# Substitutions in a minibinder against Protein S100

The target is Protein S100.

Target sequence: MSQMENAIDIIINVFHQYSIQKPHPDKLSKGETKNLIQKELAEFLKNQVNPLVVEEMFKQLDQDQDKELSFQEFMQLVVQVTVATHNNLHAQ

Starting binder sequence: SPPSDEEQAERTVDVFARLEAERNGPERGRRVRRRARRRARRAIRNGESILLAILIPFFTYLEELD

Backbone model:
């Protein structure tokens, strides 16, 4: 199995580690999405000028348990974070 | 040359505004675009990281989910 194939498998497994609510095991609730970002993107969220900005955004996600994010929508986040990380390698 | 922070944020705004438009029509897409753009530009002006600026359109989209 190649590095690329392993990376794809890891992304899928991370999604399912947080997608635990039934009856929708293949979707993330807003709360599950919050937990995923807080835990799996923690290094990206460090050292903000105002740490309350991130906290306020997460508070918005606590209020609606009925709304869910599909895997395709999650992958759009992954793409944008990956592209932004790539673009900033040269700025460091 | 690499894209500016504002260009990167705008590309992300476009992604999530298009997703909302596909789900709920062009008026909803324009609403997400306006809100996400305003929030992301403010974060950039305030010196926040580009990673936060690109997360803002995603959070805006997620807030608008039906």
């Amino acid at each position: 199995m190649s590095q690329m194939e392993n990376a794809i498998d890891i992304i899928i497994n991370v999604f399912h580690q947080y997608s635990i609510q039934k009856p929708h095991p293949d979707k993330l609730s807003k709360g599950e999405t919050k937990n995923l970002i807080q835990k799996e993107l923690a290094e990206f969220l460090k050292n903000q000028v105002n740490p309350l900005v991130v906290e306020e955004m997460f508070k918005q996600l606590d209020q609606d348990q009925d709304k869910e994010l599909s895997f395709q929508e999650f992958m759009q986040l992954v793409v944008q974070v990956t592209v932004a990380t790539h673009n900033n390698l040269h700025a460091q | 040359s690499p894209p500016s922070d504002e260009e990167q944020a705008e590309r992300t705004v476009d992604v999530f505004a298009r997703l909302e438009a596909e789900r709920n029509g062009p008026e909803r897409g324009r609403r997400v675009r306006r809100r996400a753009r305003r929030r992301a530009r403010r974060a950039i002006r305030n010196g926040e990281s580009i990673l936060l600026a690109i997360l803002i359109p995603f959070f805006t989209y997620l807030e608008e989910l039906d």

All structures and binding effects described here are computed predictions, and none is an experimental measurement.

## Valine in place of Leu62

In the starting design, the first reference, Leu62 of binder helix 3 packs against target Lys30, Thr33 and Leu61, and its backbone hydrogen-bonds to Lys30. Valine here is predicted to be beneficial, and the variant becomes the reference. Val62 retains only the packing with Lys30 and Leu61, so the contacts do not explain the gain; a shorter side chain may simply fit more easily.

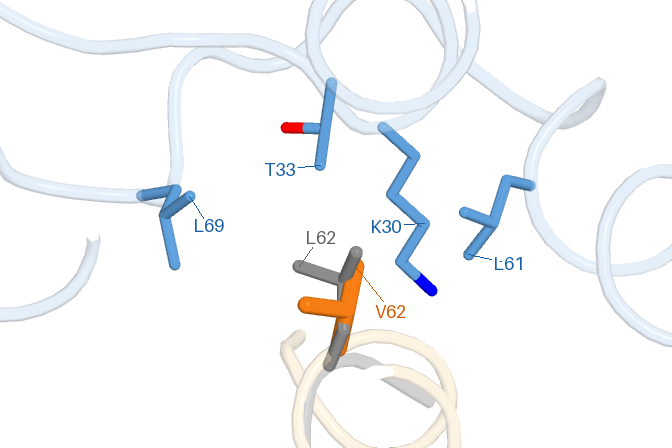
Valine (orange) in place of Leu62 (gray), with target Lys30, Thr33, Leu61 and Leu69 in blue. These views use one predicted model apiece and draw its polar contacts as dashes; the description keeps to bonds found in a majority of the models.

## Threonine in place of Val15, valine in place of Ile50, isoleucine in place of Leu65

Val15 in helix 1 touches target Gln76, while Ile50 in helix 3 has no stable partner. Leu65, in the binder's tail, meets target Lys30, Glu68 and Leu69. The combination is predicted to be deleterious. Thr15 keeps Gln76, Val50 grazes target Asn88, and Ile65 lies against target Lys67 and Leu69 without the backbone hydrogen bond to Lys30. That loss may contribute, but no substitution is isolated.

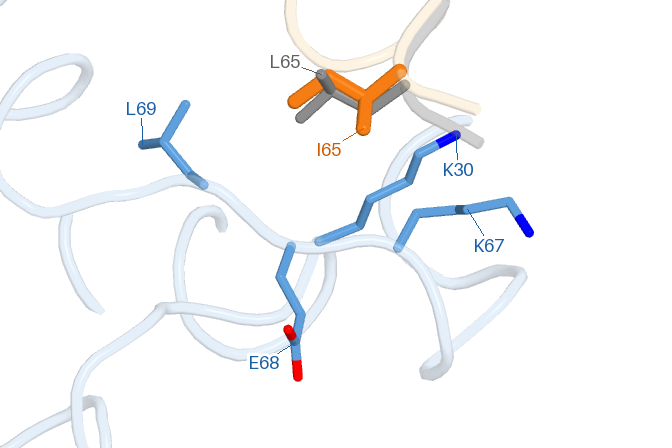
Isoleucine in place of Leu65, beside target Lys30, Lys67, Glu68 and Leu69.

## Tyrosine in place of Phe59

Phe59 of helix 3 sits in a hydrophobic patch formed by target Ile37, Met57, Phe58 and Leu61. Adding a hydroxyl to its ring is predicted to be strongly deleterious. Tyr59 exchanges target Ile37 and Phe58 for Gln60, and binder Leu52, Ile56 and Glu63 also lose contacts. The patch probably accommodates the polar group poorly.

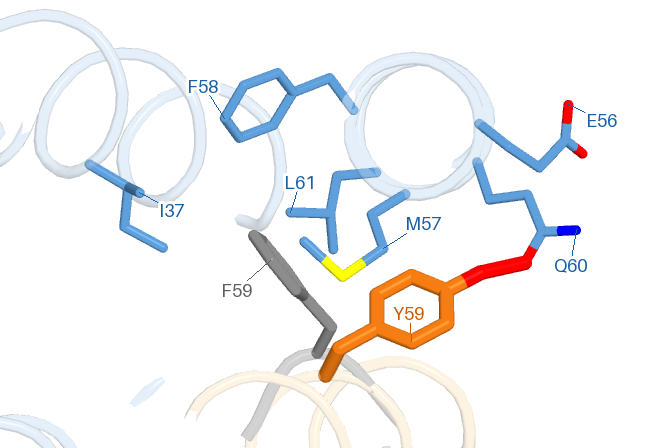
Tyrosine in place of Phe59, with target Ile37, Met57, Phe58, Gln60 and Leu61.

## Histidine in place of Glu48

From the loop before helix 3, Glu48 hydrogen-bonds to the backbone of target Val49 and Asn50. The substitution is predicted to be deleterious. His48 adds contacts with target Gln48 and Val53 and keeps the bond to Val49, but loses that to Asn50. A carboxylate may suit this stretch of backbone better than a ring that touches more of it.

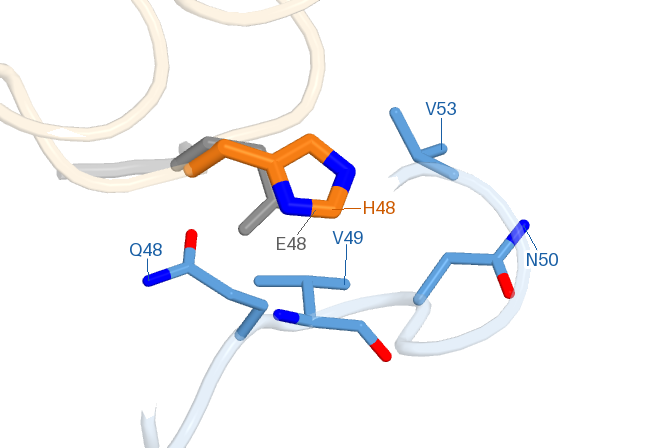
Histidine in place of Glu48, near target Gln48, Val49, Asn50 and Val53.

## Serine in place of Arg11, leucine in place of Phe59, phenylalanine in place of Tyr61

Arg11 in helix 1 grazes target Gln80, Phe59 occupies the hydrophobic patch, and Tyr61 in helix 3 hydrogen-bonds to target Glu73. Together the substitutions are predicted to be beneficial, and all enter the reference. Ser11 remains marginal, Leu59 contacts target Met57 and Phe58, and Phe61 rests against target Leu69 and Glu73. Binder Arg23, Arg39 and Val62 now reach target Glu68, Met57 and Thr33 respectively, although Leu55 loses target Leu45. The gain may reflect this broader resettling.

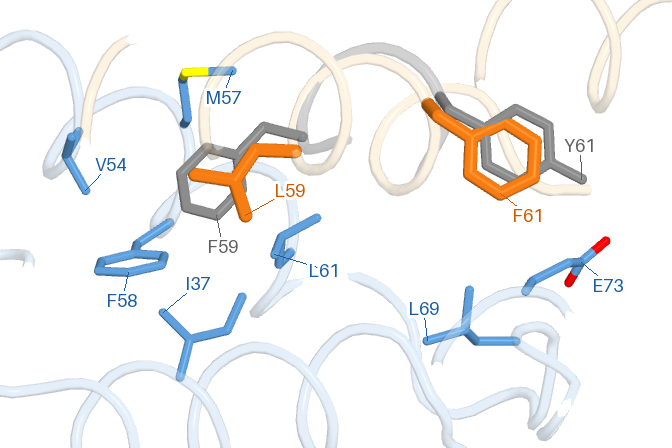
Leucine in place of Phe59 and phenylalanine in place of Tyr61, with target Met57, Phe58, Leu69 and Glu73.

## Alanine in place of Thr12, isoleucine in place of both Leu55 and Leu65

Thr12 in helix 1 hydrogen-bonds to target Gln80, Leu55 in helix 3 touches target Leu77, and Leu65 contacts target Lys30 and Leu69. This variant is predicted to be beneficial and is carried forward as the reference. Ala12 packs against Gln80 without the bond, Ile65 preserves the tail contacts, and Ile55 lightly brushes target Leu41, Phe44, Leu45, Leu77 and Val81. Binder Leu51 gains Val81, suggesting better nonpolar seating, though the credit cannot be divided.

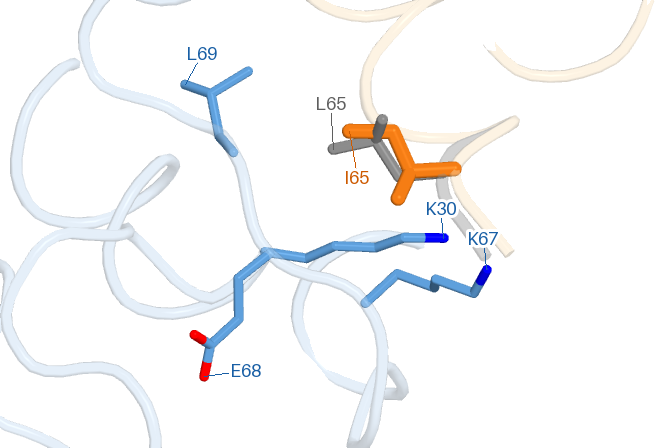
Isoleucine in place of Leu65, with target Lys30, Lys67, Glu68 and Leu69.

## Glutamate in place of Ile65

Ile65 lies against target Leu69 and bonds through its backbone to target Lys30. Glutamate is predicted to be strongly deleterious, and no reliable bound arrangement emerges. Despite the target's nearby lysines, the position appears to need nonpolar packing more than a negative charge.

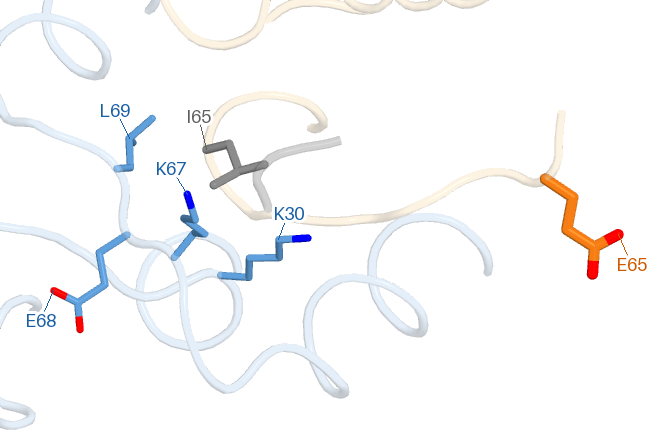
Glutamate in place of Ile65, overlaid on the reference pose near target Lys30, Lys67 and Leu69.

## Lysine in place of Phe16, glutamate in place of Leu52, arginine in place of Ile55

Phe16 in helix 1 contacts target Gln76 and Leu77, Leu52 in helix 3 contacts target Gln48 and Val54, and Ile55 faces nonpolar target residues. Charging all three positions is predicted to be strongly deleterious. The binder cannot be placed with confidence, plausibly because burying charges against a hydrophobic surface strips them of water.

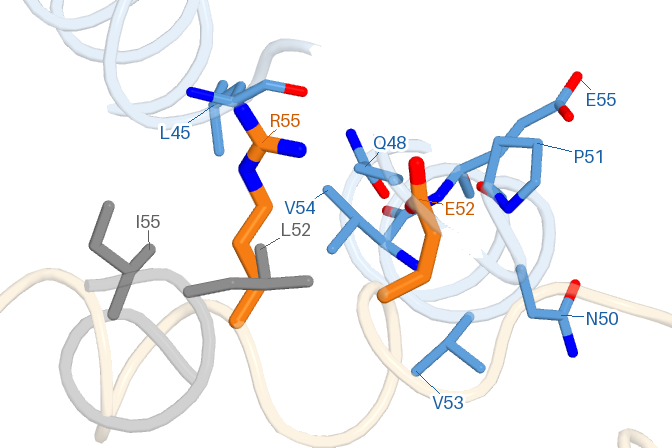
Arginine in place of Ile55 and glutamate in place of Leu52, overlaid on the reference pose near target Leu45, Gln48 and Val54.

## Glutamate in place of Asp5, alanine in place of Ile50, lysine in place of Leu59

Asp5 in helix 1 makes no lasting contact, Ile50 grazes target Asn88, and Leu59 packs against target Met57 and Phe58. The set is predicted to be strongly deleterious, leaving the pose uncertain. Lysine in the hydrophobic patch is the likeliest cause, although it is not tested alone.

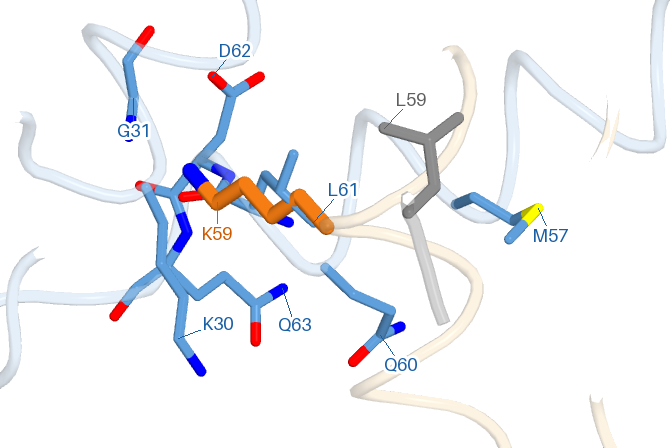
Lysine in place of Leu59, superimposed on the reference pose with target Met57, Gln60 and Leu61.

## Tyrosine in place of Leu59

Here only Leu59, the partner of target Met57 and Phe58, changes. Tyrosine is predicted to be strongly deleterious. Its ring additionally reaches target Ile37 and Leu61, but binder Arg39 and Glu63 lose target Met57, and Leu51 loses target Val81. As with the earlier tyrosine, a bulky, polar-tipped residue seems to unsettle the surrounding interface.

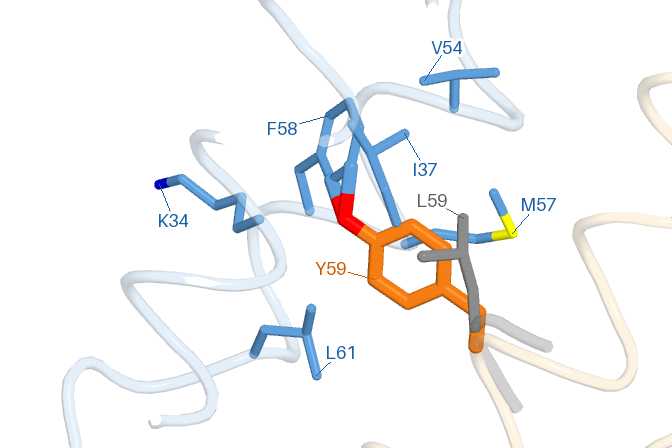
Tyrosine in place of Leu59, among target Ile37, Met57, Phe58 and Leu61.

## Isoleucine in place of Ala12, leucine in place of Ile54, phenylalanine in place of Asp66

Ala12 and Ile54, on helices 1 and 3, both touch target Gln80; the terminal Asp66 has no steady partner. This variant is predicted to be strongly deleterious. Ile12 keeps Gln80, Leu54 moves to target Ala84, and Phe66 finds target Lys67. Helix 1 loses packing with target Glu73, Leu77 and Asn87, perhaps displaced by crowding around Gln80.

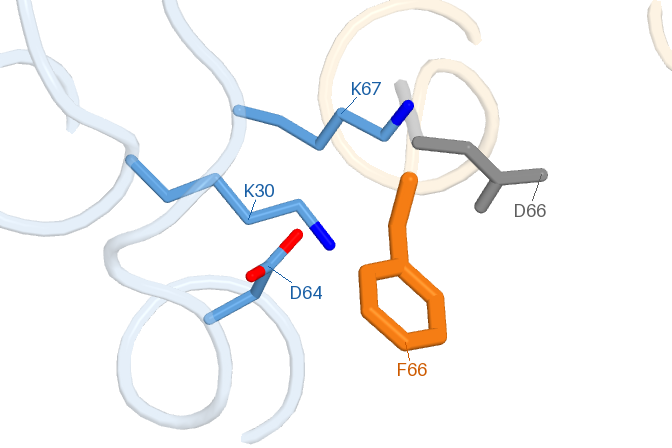
Phenylalanine in place of Asp66, near target Lys30, Asp64 and Lys67.

## Phenylalanine in place of Leu51, leucine in place of Val62, glutamine in place of Asp66

Leu51 in helix 3 contacts target Phe44, Val81 and Ala84, Val62 contacts target Lys30, Thr33 and Leu61, and Asp66 is free. The substitutions are predicted to be strongly deleterious. Phe51 loses Val81, neither Leu62 nor Gln66 holds a contact, and binder Ile56 and Ile65 lose packing. Larger residues near both ends may keep helix 3 from lying flush.

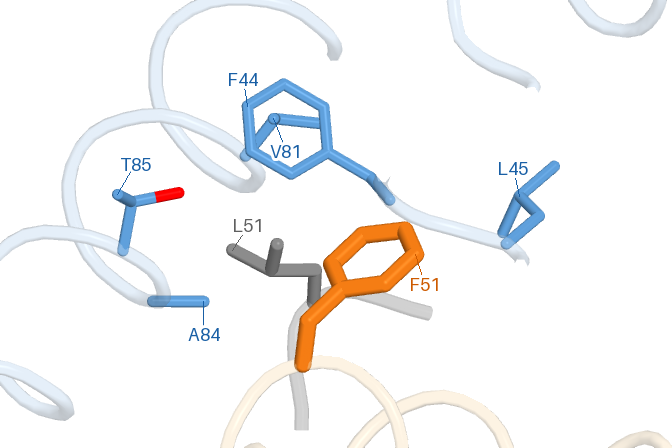
Phenylalanine in place of Leu51, with target Phe44, Val81 and Ala84.

## Arginine in place of both Gln8 and Ser11, phenylalanine in place of Val15

Along helix 1, Gln8 hydrogen-bonds to target Asn87, Ser11 skims target Gln80, and Val15 meets target Gln76. Enlarging all three is predicted to be strongly deleterious. Arg8 bonds to target Asn87 and Asn88, Arg11 finds no stable partner, and Phe15 keeps Gln76. Binder Pro3, Ala12 and Phe16 each lose packing, which may outweigh the added hydrogen bonding.

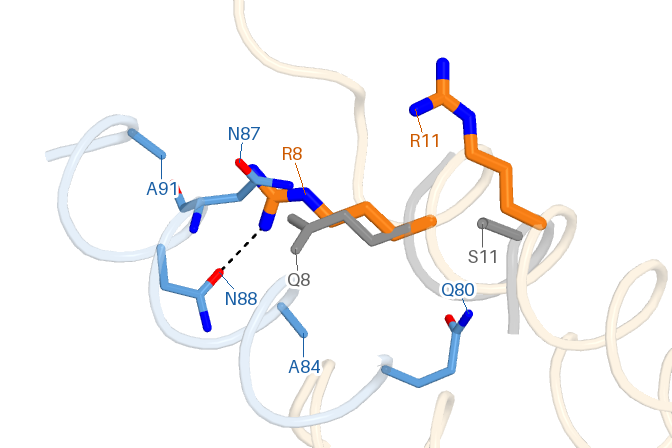
Arginine in place of Gln8 and Ser11, near target Gln80, Asn87 and Asn88.

## Valine in place of Phe16

The ring of Phe16 rests on target Gln76 and Leu77. Shrinking it to valine is predicted to be strongly deleterious. Val16 makes no steady contact, and binder Phe58 trades target Thr33 and Ile37 for Gln80. The ring at position 16 may therefore help position helix 3 as well as touch the target.

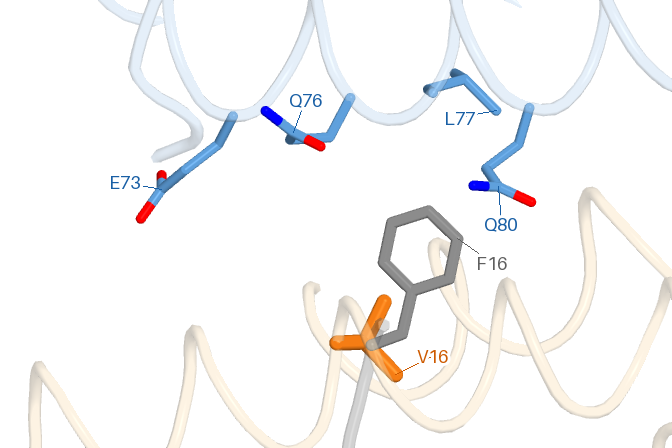
Valine in place of Phe16, with target Glu73, Gln76, Leu77 and Gln80.

## Leucine in place of Ser11, valine in place of Ser49, tyrosine in place of Val62

Ser11 and the loop residue Ser49 only brush target Gln80 and Phe44 respectively, whereas Val62 sits against target Lys30, Thr33 and Leu61. The variant is predicted to be strongly deleterious and yields no dependable pose. Excess bulk at position 62 would fit the earlier preference for valine over leucine, but the other substitutions may contribute.

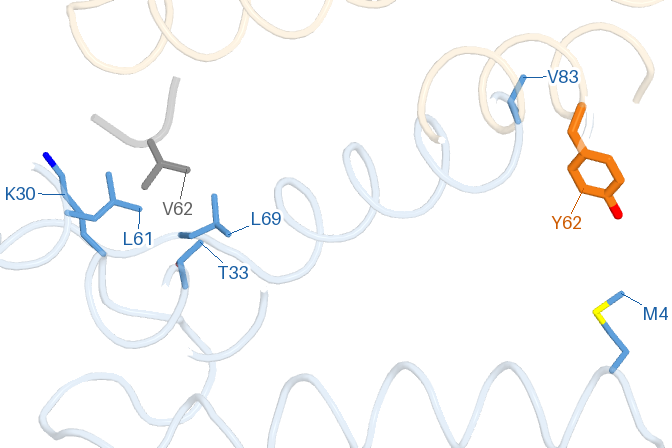
Tyrosine in place of Val62, overlaid on the reference pose with target Lys30, Thr33 and Leu61.

## Leucine in place of Phe16

This substitution keeps a sizeable nonpolar residue where Phe16 meets target Gln76 and Leu77. It is predicted to be strongly deleterious, with the binder's placement unresolved. Alongside the valine result, this suggests that the site needs the ring's size or flat shape as well as its hydrophobicity.

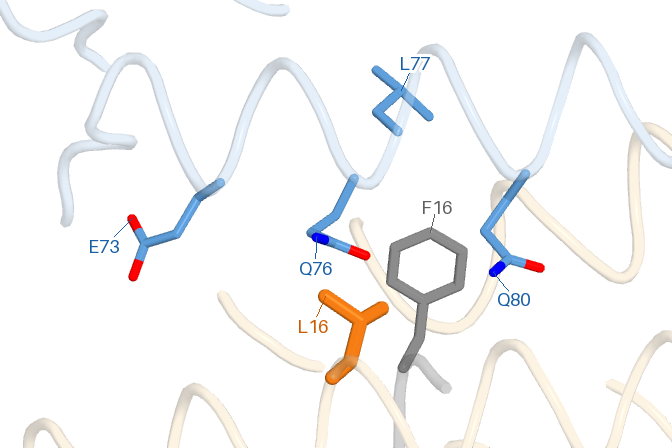
Leucine in place of Phe16, beside target Glu73, Gln76, Leu77 and Gln80.

## Leucine in place of Arg39, phenylalanine in place of Glu48, aspartate in place of Glu63

Arg39 in helix 2 touches target Met57, Glu48 bonds to target Val49 and Asn50, and Glu63 in helix 3 contacts target Lys30, Met57, Gln60 and Leu61. The combined effect is predicted to be strongly deleterious. No trustworthy contacts are available to explain it, though a cost from removing the Glu48 carboxylate would agree with the histidine variant.

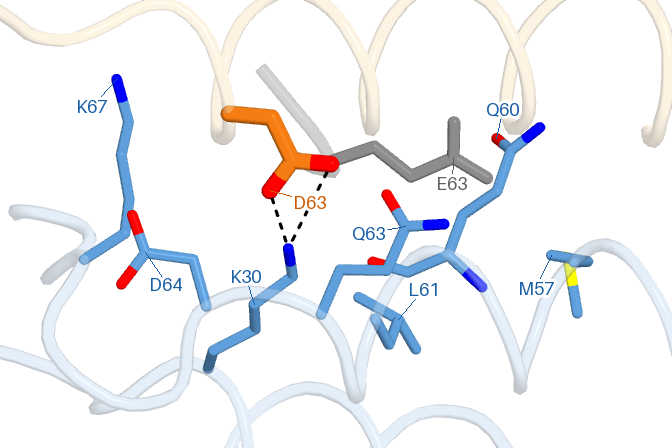
Aspartate in place of Glu63, with target Lys30, Met57, Gln60 and Leu61.

## Glutamine in place of Ser49, valine in place of both Ile55 and Ile65

Ser49 grazes target Phe44, Ile55 brushes the nonpolar surface around target Leu77, and Ile65 contacts target Lys30 and Leu69. These substitutions are predicted to be strongly deleterious, and the complex is not confidently modelled. Shortening both isoleucines may thin the hydrophobic packing, but the cause remains open.

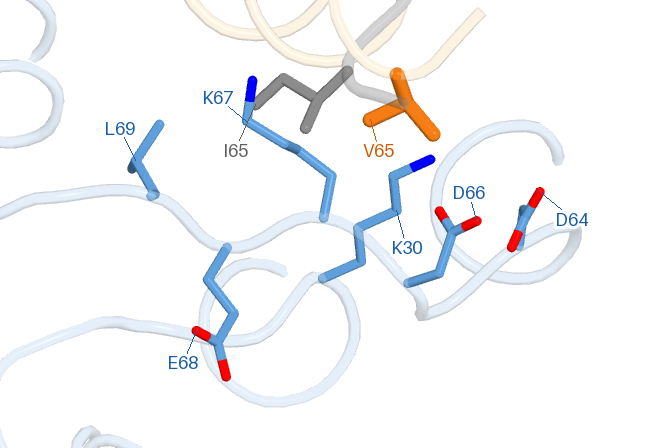
Valine in place of Ile65, near target Lys30, Lys67 and Leu69.

## The final design and what the predictions favor

The best design carries Ser11, Ala12, Ile55, Leu59, Phe61, Val62 and Ile65. Relative to the start, this set is predicted to be strongly beneficial, and its interface is modelled with confidence.

Final sequence: SPPSDEEQAESAVDVFARLEAERNGPERGRRVRRRARRRARRAIRNGESILLAIIIPFLTFVEEID

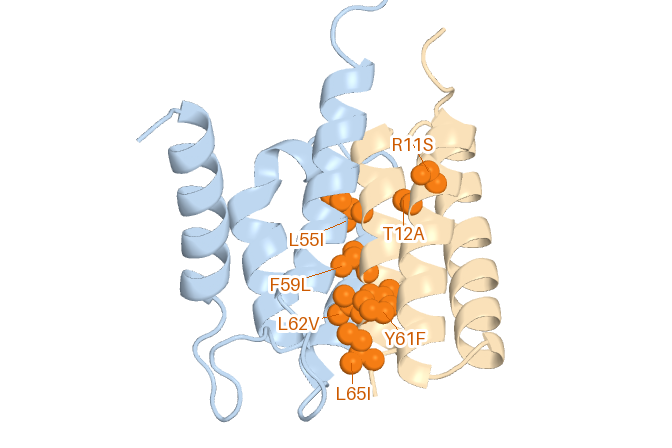
The final complex, with the target pale blue, the binder pale orange and the substituted side chains as orange spheres.

The predictions favor a nonpolar face on binder helix 3, where Leu51, Leu52, Ile54, Ile56, Phe58, Leu59, Phe61 and Val62 carry the packing and Ile55 adds light contact. Position 59 suits a hydrophobic residue without a polar tip against target Met57 and Phe58, and position 62 suits compact valine. Around this face, they favor aromatic Phe16 against target Gln76 and Leu77, the Glu48 carboxylate at the backbone of target Val49 and Asn50, and isoleucine or leucine at position 65 against target Leu69.

They disfavor tyrosine at binder position 59, smaller aliphatic residues at 16, histidine at 48 and glutamate at 65. Less certainly, since the evidence comes from combined substitutions, they also disfavor charges on the nonpolar face and extra bulk at 51 or along helix 1 at 8, 11, 12 and 15.